Scientist: The target is the bacterial PTS fructose transporter subunit IIA: MSTPLITADLVAVDLDATDRDDATRQLIELLTAAGRVTDADGFHADVRAREAQMATGMPGGVGLPHARSAHVVEPSLAVGKLRQGVDWGAPDGPARLVFLIAAPDGAHGDHLKILAALARRLIHESFRTSLLEASDPATVADIVSREVVVS

The starting design is a 77-residue minibinder: QDEEELEQELAQKLAEQLVGSVYESNPEVTEEMEEILEELLEEIISELKDEEFARRLRRRMRRLIRRLRRRYRRRRR

Backbone model:
């Protein structure tokens, strides 16, 4: 059995964060509690380093923090619905949906495959709207599991 | 329309993120990673309805890849 990319434990539906670092830290805490990350501070540093190269705020209120890291055990996706918008560097405004992509080190391109699978769904307003309208972590995890398929 | 314009902006920014994740975020870029990148870019671009925009985006991504590959190769010397 392979470890699922996302579970309800990796979703925060009303995340109260002051800024990008605070939101990222809280999502990393979910990953760490679920055994997906072995060193929360180390992984956060890797995410910050990637973000500094190219900010991951996307048009339409989305943030896509991500990193390939030695501190990640299994490919994982954490999702946060922010209570208030947080600046993620997008040209049109703050992020309200955040997808944190965590991938182990390796030559398999896991982080690329997850990012692309997510990208194919994020393009569509119906996907973003269904997540924004969902009120509980299990519903969000179900939608993402069905729609974001890594092949 | 506003929705189609947002789709196009998202596709471009997501494609740029993917390319950057290969060439700017990796100390070692393999031929396998480059082949995977090209496949994944086409999957994203094929979601777009406007064929002319899709053609322009493919060309833009090829130019970006060429530029970043040159930069990556210079760093390895």
């Amino acid at each position: 059995m392979s470890t699922p990319l996302i579970t309800a434990d990796l979703v925060a539906v009303d995340l109260d964060a002051t800024d990008r670092d605070d939101a990222t830290r809280q999502l990393i805490e979910l990953l760490t509690a679920a055994g997906r990350v072995t060193d929360a501070d180390g992984f956060h540093a890797d995410v910050r380093a990637r973000e500094a190269q190219m900010a991951t705020g996307m048009p339409g209120g989305v943030g896509l923090p991500h990193a390939r890291s030695a501190h990640v055990v299994e490919p994982s996706l954490a999702v946060g619905k922010l209570r208030q918008g947080v600046d993620w560097g997008a040209p049109d405004g703050p992020a309200r949906l955040v997808f944190l992509i965590a991938a182990p080190d390796g030559a398999h391109g896991d982080h690329l495959k997850i990012l692309a699978a997510l990208a194919r769904r994020l393009i569509h307003e119906s996907f973003r709207t269904s997540l924004l309208e969902a009120s509980d972590p299990a519903t969000v995890a179900d939608i993402v599991s069905r729609e974001v398929v890594v092949s | 329309q506003d929705e189609e314009e947002l789709e196009q902006e998202l596709a471009q920014k997501l494609a740029e993120q993917l390319v950057g994740s290969v060439y700017e975020s990796n100390p070692e870029v393999t031929e396998e990673m480059e082949e995977i990148l090209e496949e994944l870019l086409e999957e994203i671009i094929s979601e777009l309805k406007d064929e002319e925009f899709a053609r322009r985006l493919r060309r833009r991504m090829r130019r970006l890849i060429r530029r970043l590959r040159r930069r990556y190769r210079r760093r390895r010397r």

Where do they meet?

Colleague: The binder's first two helices cover a hydrophobic patch formed by target M58, P59, L112, L115, A116, A119 and I123. Target R50, Q53, H66 and R68 line one edge, and R120, R121 and H124 another. The structures are modelled, so every effect on binding is a prediction, not a measurement.

Scientist: Each variant builds on the reference, the best design so far. Binder I36, in helix 2, rests against target K113. How does I36->L affect the bound state?

Colleague: It is predicted to be stabilised, so this becomes the reference. L36 still meets K113, while binder L40 loses that contact. Leucine's greater helix propensity may help, but the contacts don't explain the gain.

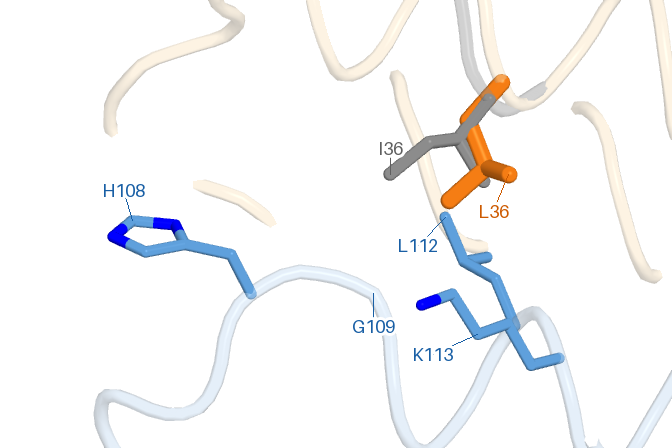
I36->L beside target L112 and K113, with the old side chain gray, the new one orange and target residues blue. These views use one predicted model apiece and draw its polar contacts as dashes; the text counts only contacts that most of the models share.

Scientist: In binder helix 1, L6 touches target P59 and G60, and A11 grazes I123. Q17 hydrogen-bonds to R50 and the A55 backbone while lying against M54, T56 and M58. What follows from L6->N/A11->L/Q17->N?

Colleague: Predicted binding becomes much weaker. L11 gains packing with I123, but N6 only skims P59, and N17 loses A55 and T56. A polar residue at 6 and shorter reach at 17 could both contribute.

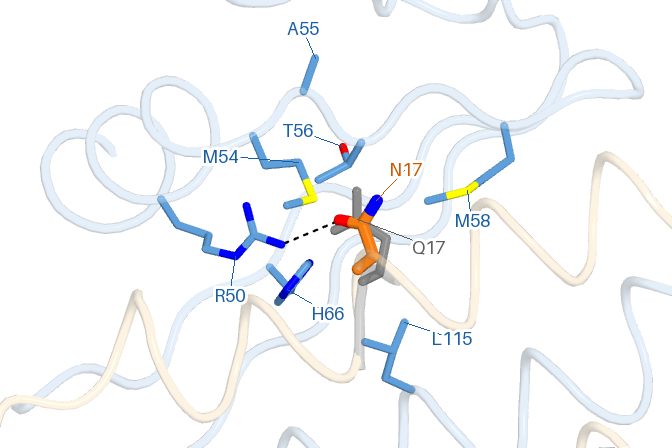
Q17->N among target R50, M54, A55, T56 and M58.

Scientist: Binder E7 also leans on target I123. Is E7->V/A11->Y/Q17->T worse than the reference?

Colleague: Yes, it is predicted to be far worse. Y11 reaches I123, but V7 has no lasting contact. T17 touches M58 and L115 without either of glutamine's hydrogen bonds. Those losses may matter, as may putting β-branched residues in a helix.

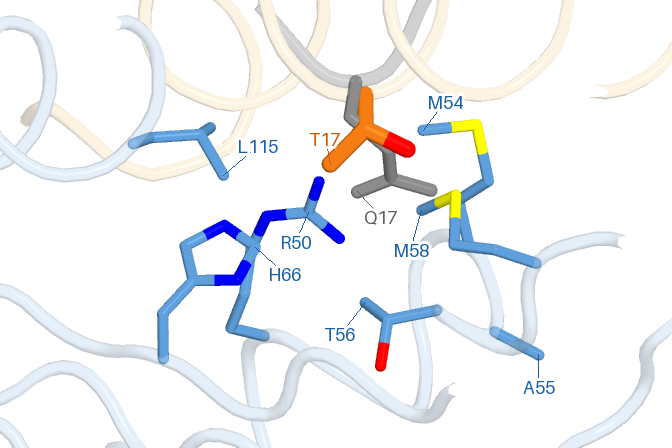
Q17->T with target R50, A55, M58 and L115.

Scientist: Binder S21 hydrogen-bonds to target H66. E47, in helix 2, touches I123, forms salt bridges with R120 and R121, and hydrogen-bonds to H124. What is the expected effect of Q17->N/S21->D/E47->Q?

Colleague: Little effect on binding is expected. N17 retains only its R50 bond and Q47 gives up the salt bridges, while D21 keeps H66, pairs with R50 and touches H111. Gains may offset losses. Evidently N17 does not always bring a large drop.

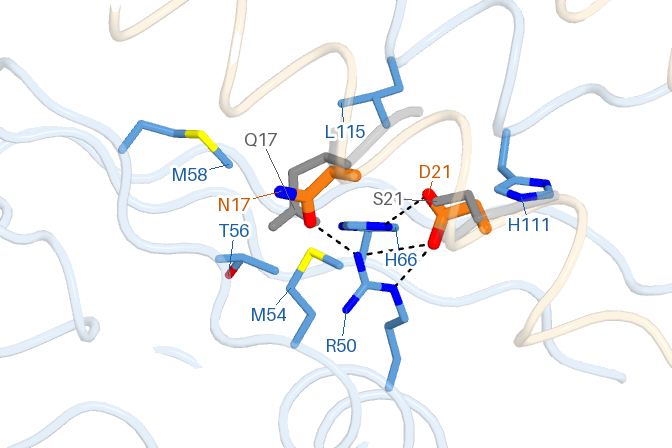
Q17->N and S21->D near target R50, M58, H66 and H111.

Scientist: Can L6->I, at the contact with target P59 and G60, be regarded as beneficial?

Colleague: No, it is predicted to be inconsequential. I6 loses G60 but stays against P59, which seems to be enough.

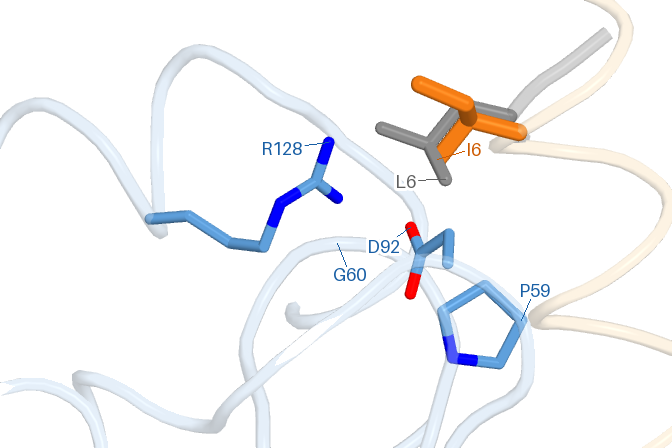
L6->I beside target P59 and G60.

Scientist: Binder S25, in the loop after helix 1, hydrogen-bonds to target Q53. E7 still meets I123, and S21 meets H66. Is binding lower or higher after E7->Q/S21->D/S25->N?

Colleague: Higher, by prediction, and all three edits enter the reference. Q7 adds a hydrogen bond to the I123 backbone, N25 keeps Q53, and binder E3 gains a salt bridge with target R128. D21 again engages R50, H66 and H111. A carboxylate plausibly suits that arginine and histidine cluster, though no edit can take sole credit.

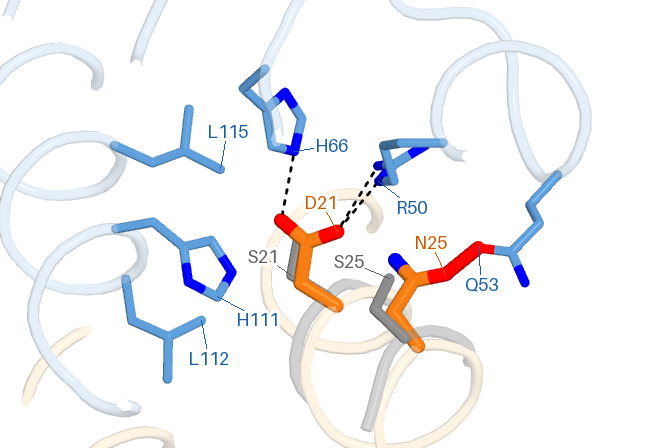
S21->D and S25->N with target R50, Q53, H66 and H111.

Scientist: Binder L40, in helix 2, lies against target L112 and A116. What does L40->A do to the bound state?

Colleague: The prediction is that it is destabilised. A40 only brushes A116, binder I44 loses A116, and E47 loses its R121 salt bridge. A methyl group probably leaves too much of this surface uncovered.

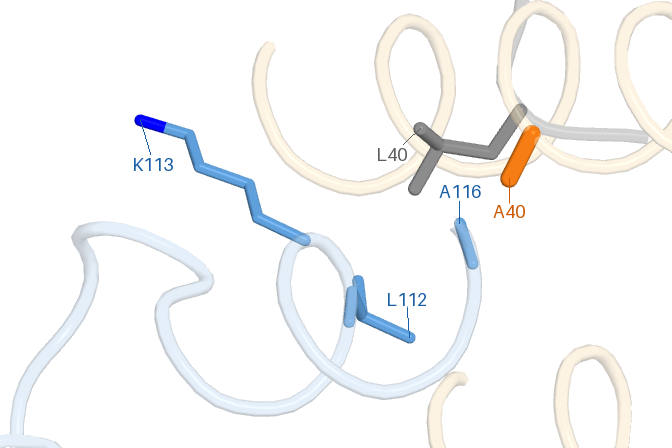
L40->A facing target L112 and A116.

Scientist: Binder K13 lies along target M58 and P59, G20 grazes M54, and loop residue N26 hydrogen-bonds to R68. What consequence does K13->R/G20->H/N26->H have?

Colleague: Essentially none for predicted binding. R13 additionally reaches P91, H20 meets M54 and bonds to Q53, and H26 rests against R68 without the old bond. The extra contacts bring no clear net benefit.

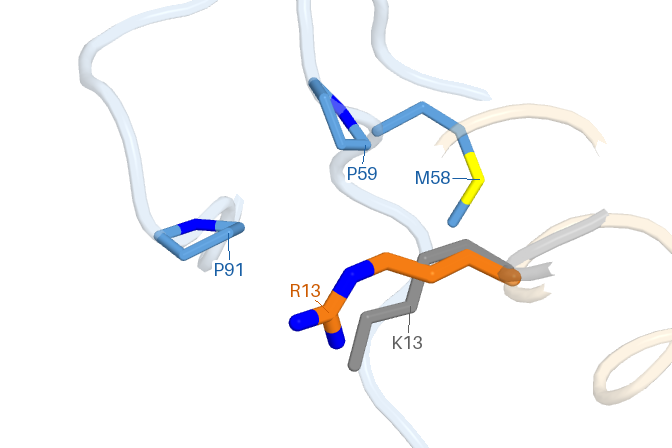
K13->R with target M58, P59 and P91.

Scientist: Binder D21 engages target R50, H66 and H111, L36 touches K113, and L48, just after helix 2, skims I123. Is D21->H/L36->I/L48->M worse than the reference?

Colleague: Yes, much worse in the predictions. H21 lies against H111 and L112, with neither the salt bridge nor the H66 bond. I36 shifts to L112, and M48 remains peripheral. Losing the carboxylate is a likely cost, but this also reverses the favourable edit at 36.

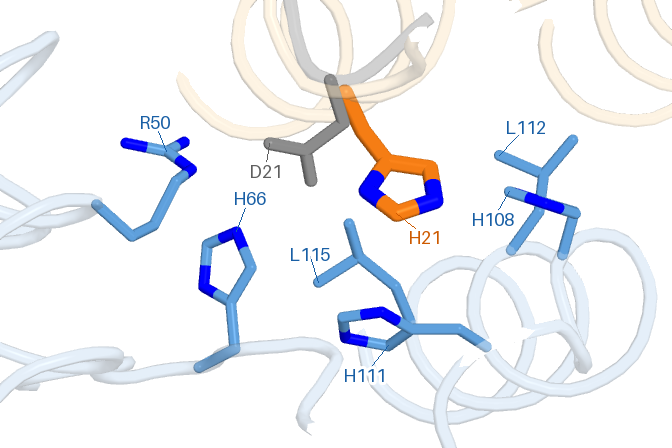
D21->H among target R50, H66, H111 and L112.

Scientist: Binder L6 and K13 flank target P59, while E47 touches R120 and I123 and bonds to R121 and H124. What should we expect from L6->I/K13->Y/E47->Y?

Colleague: Binding is expected to diminish sharply. I6 makes only glancing contacts, and Y13 covers M58, P59 and P91. Y47 touches I123 and H124 but forms neither polar bond. Binder L10 and L18 also lose packing. Since I6 alone was tolerated, I suspect one or both bulky rings disturb the fit.

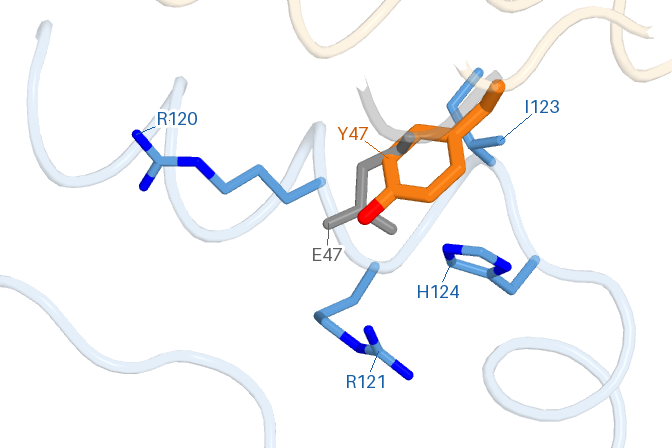
E47->Y with target R120, R121, I123 and H124.

Scientist: Binder R76, in helix 3, has no persistent target contact, whereas L6 meets P59 and G60 and N26 bonds to R68. Is L6->I/N26->H/R76->N beneficial?

Colleague: No, it makes little predicted difference. I6 keeps P59, and N76 makes no steady contact either. H26 leans on R68, which now bonds to the backbone of binder N25, perhaps replacing the lost bond.

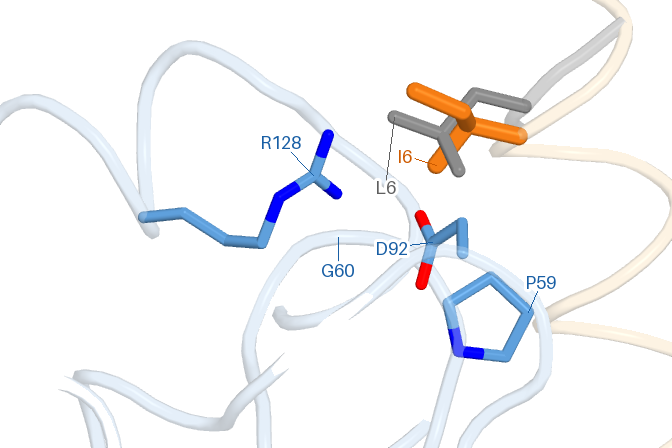
L6->I near target P59 and G60.

Scientist: Binder L14 nestles among target M58, A119 and L122, N25 bonds to Q53, and L48 grazes I123. Does L14->I/N25->H/L48->Q lower or raise binding?

Colleague: It is modelled as far lower. I14 trades L122 for L64 and L115, H25 keeps the Q53 bond and touches R50, and Q48 stays marginal. Binder L10 loses P59, while L18 and I44 lose A116. Branching at 14 may unsettle the central packing, although that edit isn't isolated.

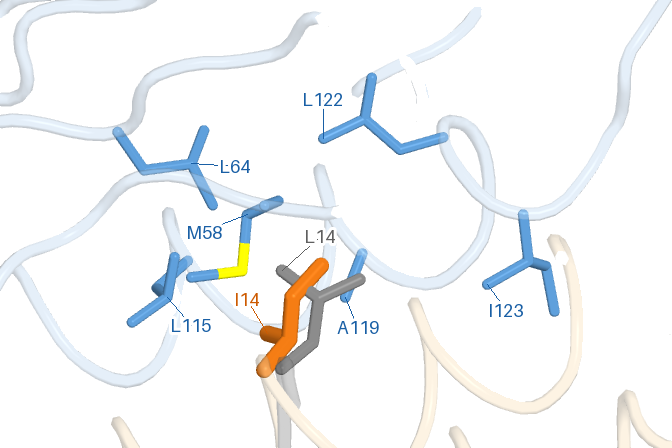
L14->I among target M58, L64, L115, A119 and L122.

Scientist: Binder D21 pairs with target R50, E47 pairs with R121, and N25 bonds to Q53. How would you characterise the bound state after D21->N/N25->T/E47->W?

Colleague: Greatly destabilised, according to the prediction. N21 hydrogen-bonds to R50 and H66 but has no charge. T25 touches R50 and loses Q53, and W47 lies against A119, R120 and I123 without polar bonds. Binder L14, L18 and I44 lose contacts too. Since Q47 was tolerated in another combination, the ring's bulk may matter alongside the lost charges.

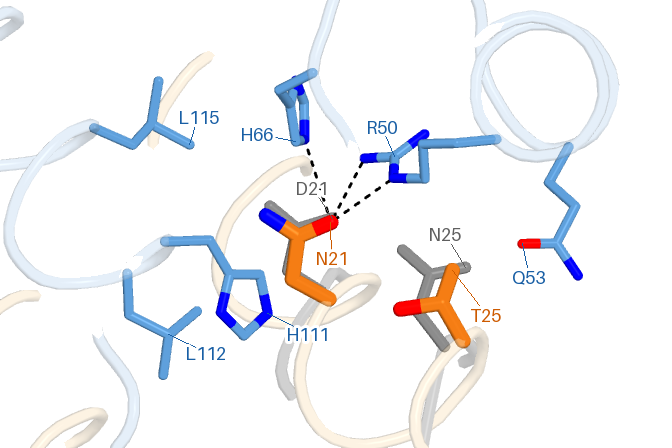
D21->N and N25->T with target R50, Q53, H66 and H111.

Scientist: Binder E16 skims target M54, N25 bonds to Q53, and E43 forms a salt bridge with R120. What happens with E16->I/N25->G/E43->T?

Colleague: Predicted binding is about unchanged. I16 settles against M54, G25 loses the Q53 bond, and T43 simply touches R120, which now pairs with binder E47. Both lost bonds seem dispensable when other contacts compensate.

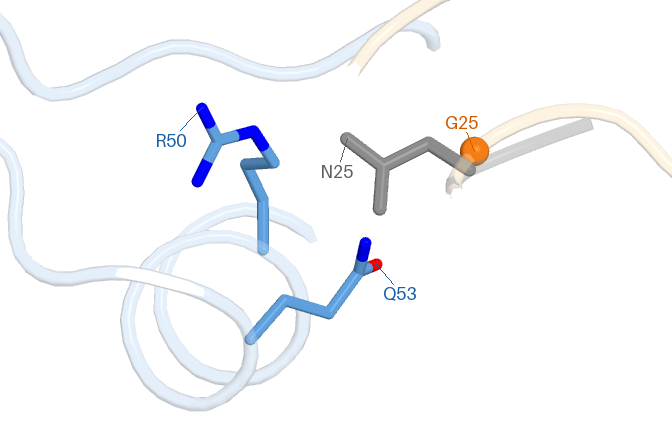
N25->G near target R50 and Q53.

Scientist: Binder L6 still touches target P59 and G60 in this reference. Is L6->I alone worse here?

Colleague: No, it is predicted to be equivalent. I6 again keeps only P59, suggesting either aliphatic shape will serve.

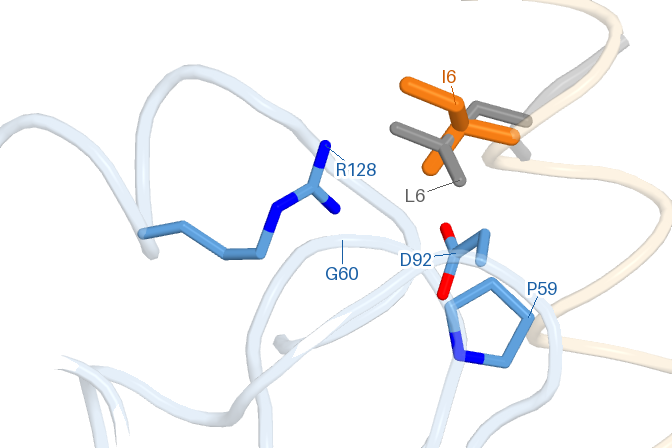
L6->I next to target P59 and G60.

Scientist: What is expected of K13->R alone, where the binder's lysine runs along target M58 and P59?

Colleague: No appreciable effect on binding is expected. R13 keeps both contacts, probably because either residue offers a hydrocarbon stretch to these nonpolar partners.

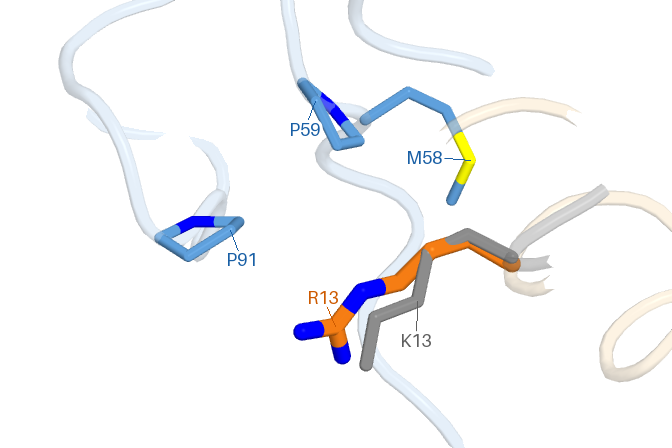
K13->R with target M58, P59 and P91.

Scientist: Binder N26 hydrogen-bonds to target R68. Does N26->H by itself benefit engagement?

Colleague: No, the predicted change is negligible. H26 bonds to R68 here and also touches H111. The ring appears to do much the same job as the amide.

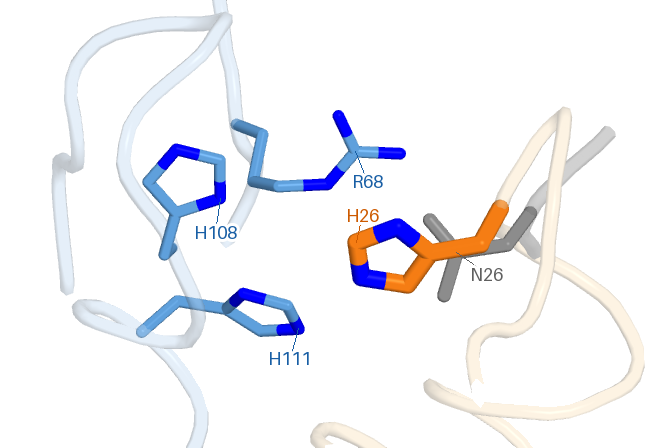
N26->H beside target R68 and H111.

Scientist: Binder I44, in helix 2, covers target A116 and A119. Is binding lower or higher after I44->V?

Colleague: Neither; it is computed to be essentially the same. V44 still reaches both alanines, so the extra carbon seems unnecessary.

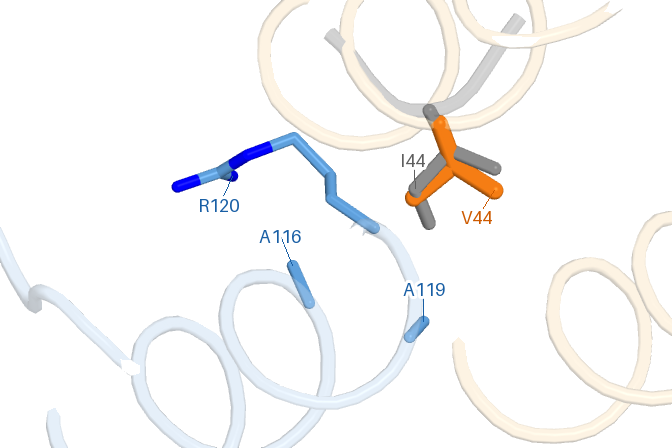
I44->V facing target A116 and A119.

Scientist: Binder K13 contacts target M58 and P59, L40 contacts L112 and A116, and L48 brushes I123. What is the impact of K13->L/L40->T/L48->I on the bound state?

Colleague: It is predicted to be largely unaltered. L13 adds P91, and I48 has no lasting contact. T40 loses L112 but keeps A116 and hydrogen-bonds to R120, while binder M33 reaches L112 and L36 reaches A116. That compensation may explain why threonine is tolerated here when alanine alone was not.

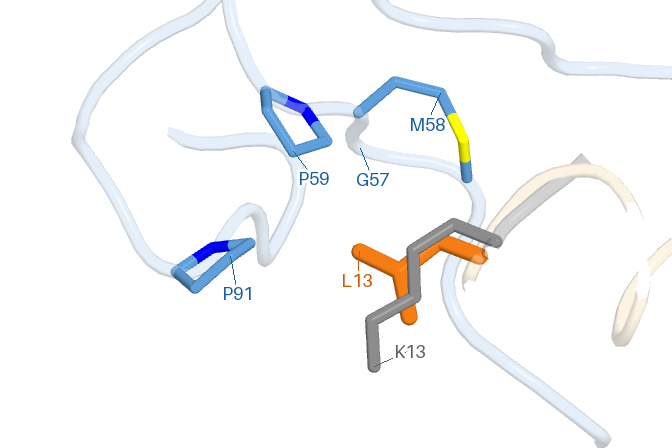
K13->L with target M58, P59 and P91.

Scientist: Which design comes out best overall?

Colleague: The one carrying E7->Q/S21->D/S25->N/I36->L, which is predicted to bind better than the start, with a confidently modelled interface: QDEEELQQELAQKLAEQLVGDVYENNPEVTEEMEELLEELLEEIISELKDEEFARRLRRRMRRLIRRLRRRYRRRRR

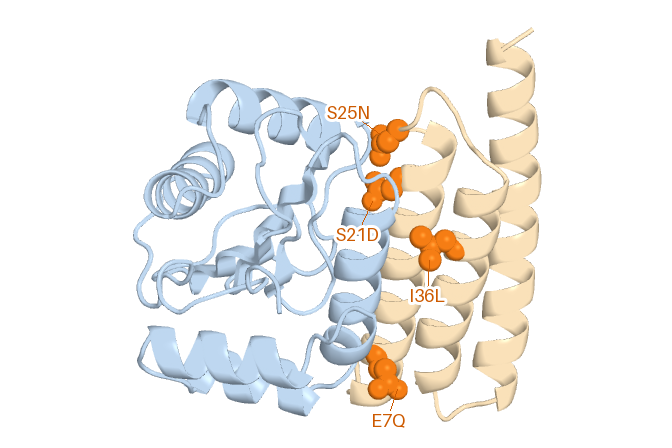
The final complex, with the target pale blue, the binder pale orange and side chains that differ from the start as orange spheres.

Scientist: So what does this target want from a binder?

Colleague: The predictions favour an aliphatic centre with fitted polar edges. Binder L10, L14 and L18 cover target M58, P59 and the helical face from L112 to I123, although 10 and 18 were never varied. Leucine is preferred to isoleucine at 36 and is the best-supported choice at 40. Position 6 accepts leucine or isoleucine, 44 accepts isoleucine or valine, and 13 takes lysine, arginine or, in combination, leucine.

At the edges, they favour aspartate at 21 against target R50 and H66, glutamine at 17 reaching R50 and the A55 backbone, and glutamate at 47 by R121 and H124. Q7 accompanies the gain, while loop positions 25 and 26 allow some latitude.

They argue against alanine at 40. With less certainty, because the edits came in groups, they also disfavour removing the charge at 21, aromatic rings at 47, asparagine at 6, isoleucine at 14 and threonine at 17.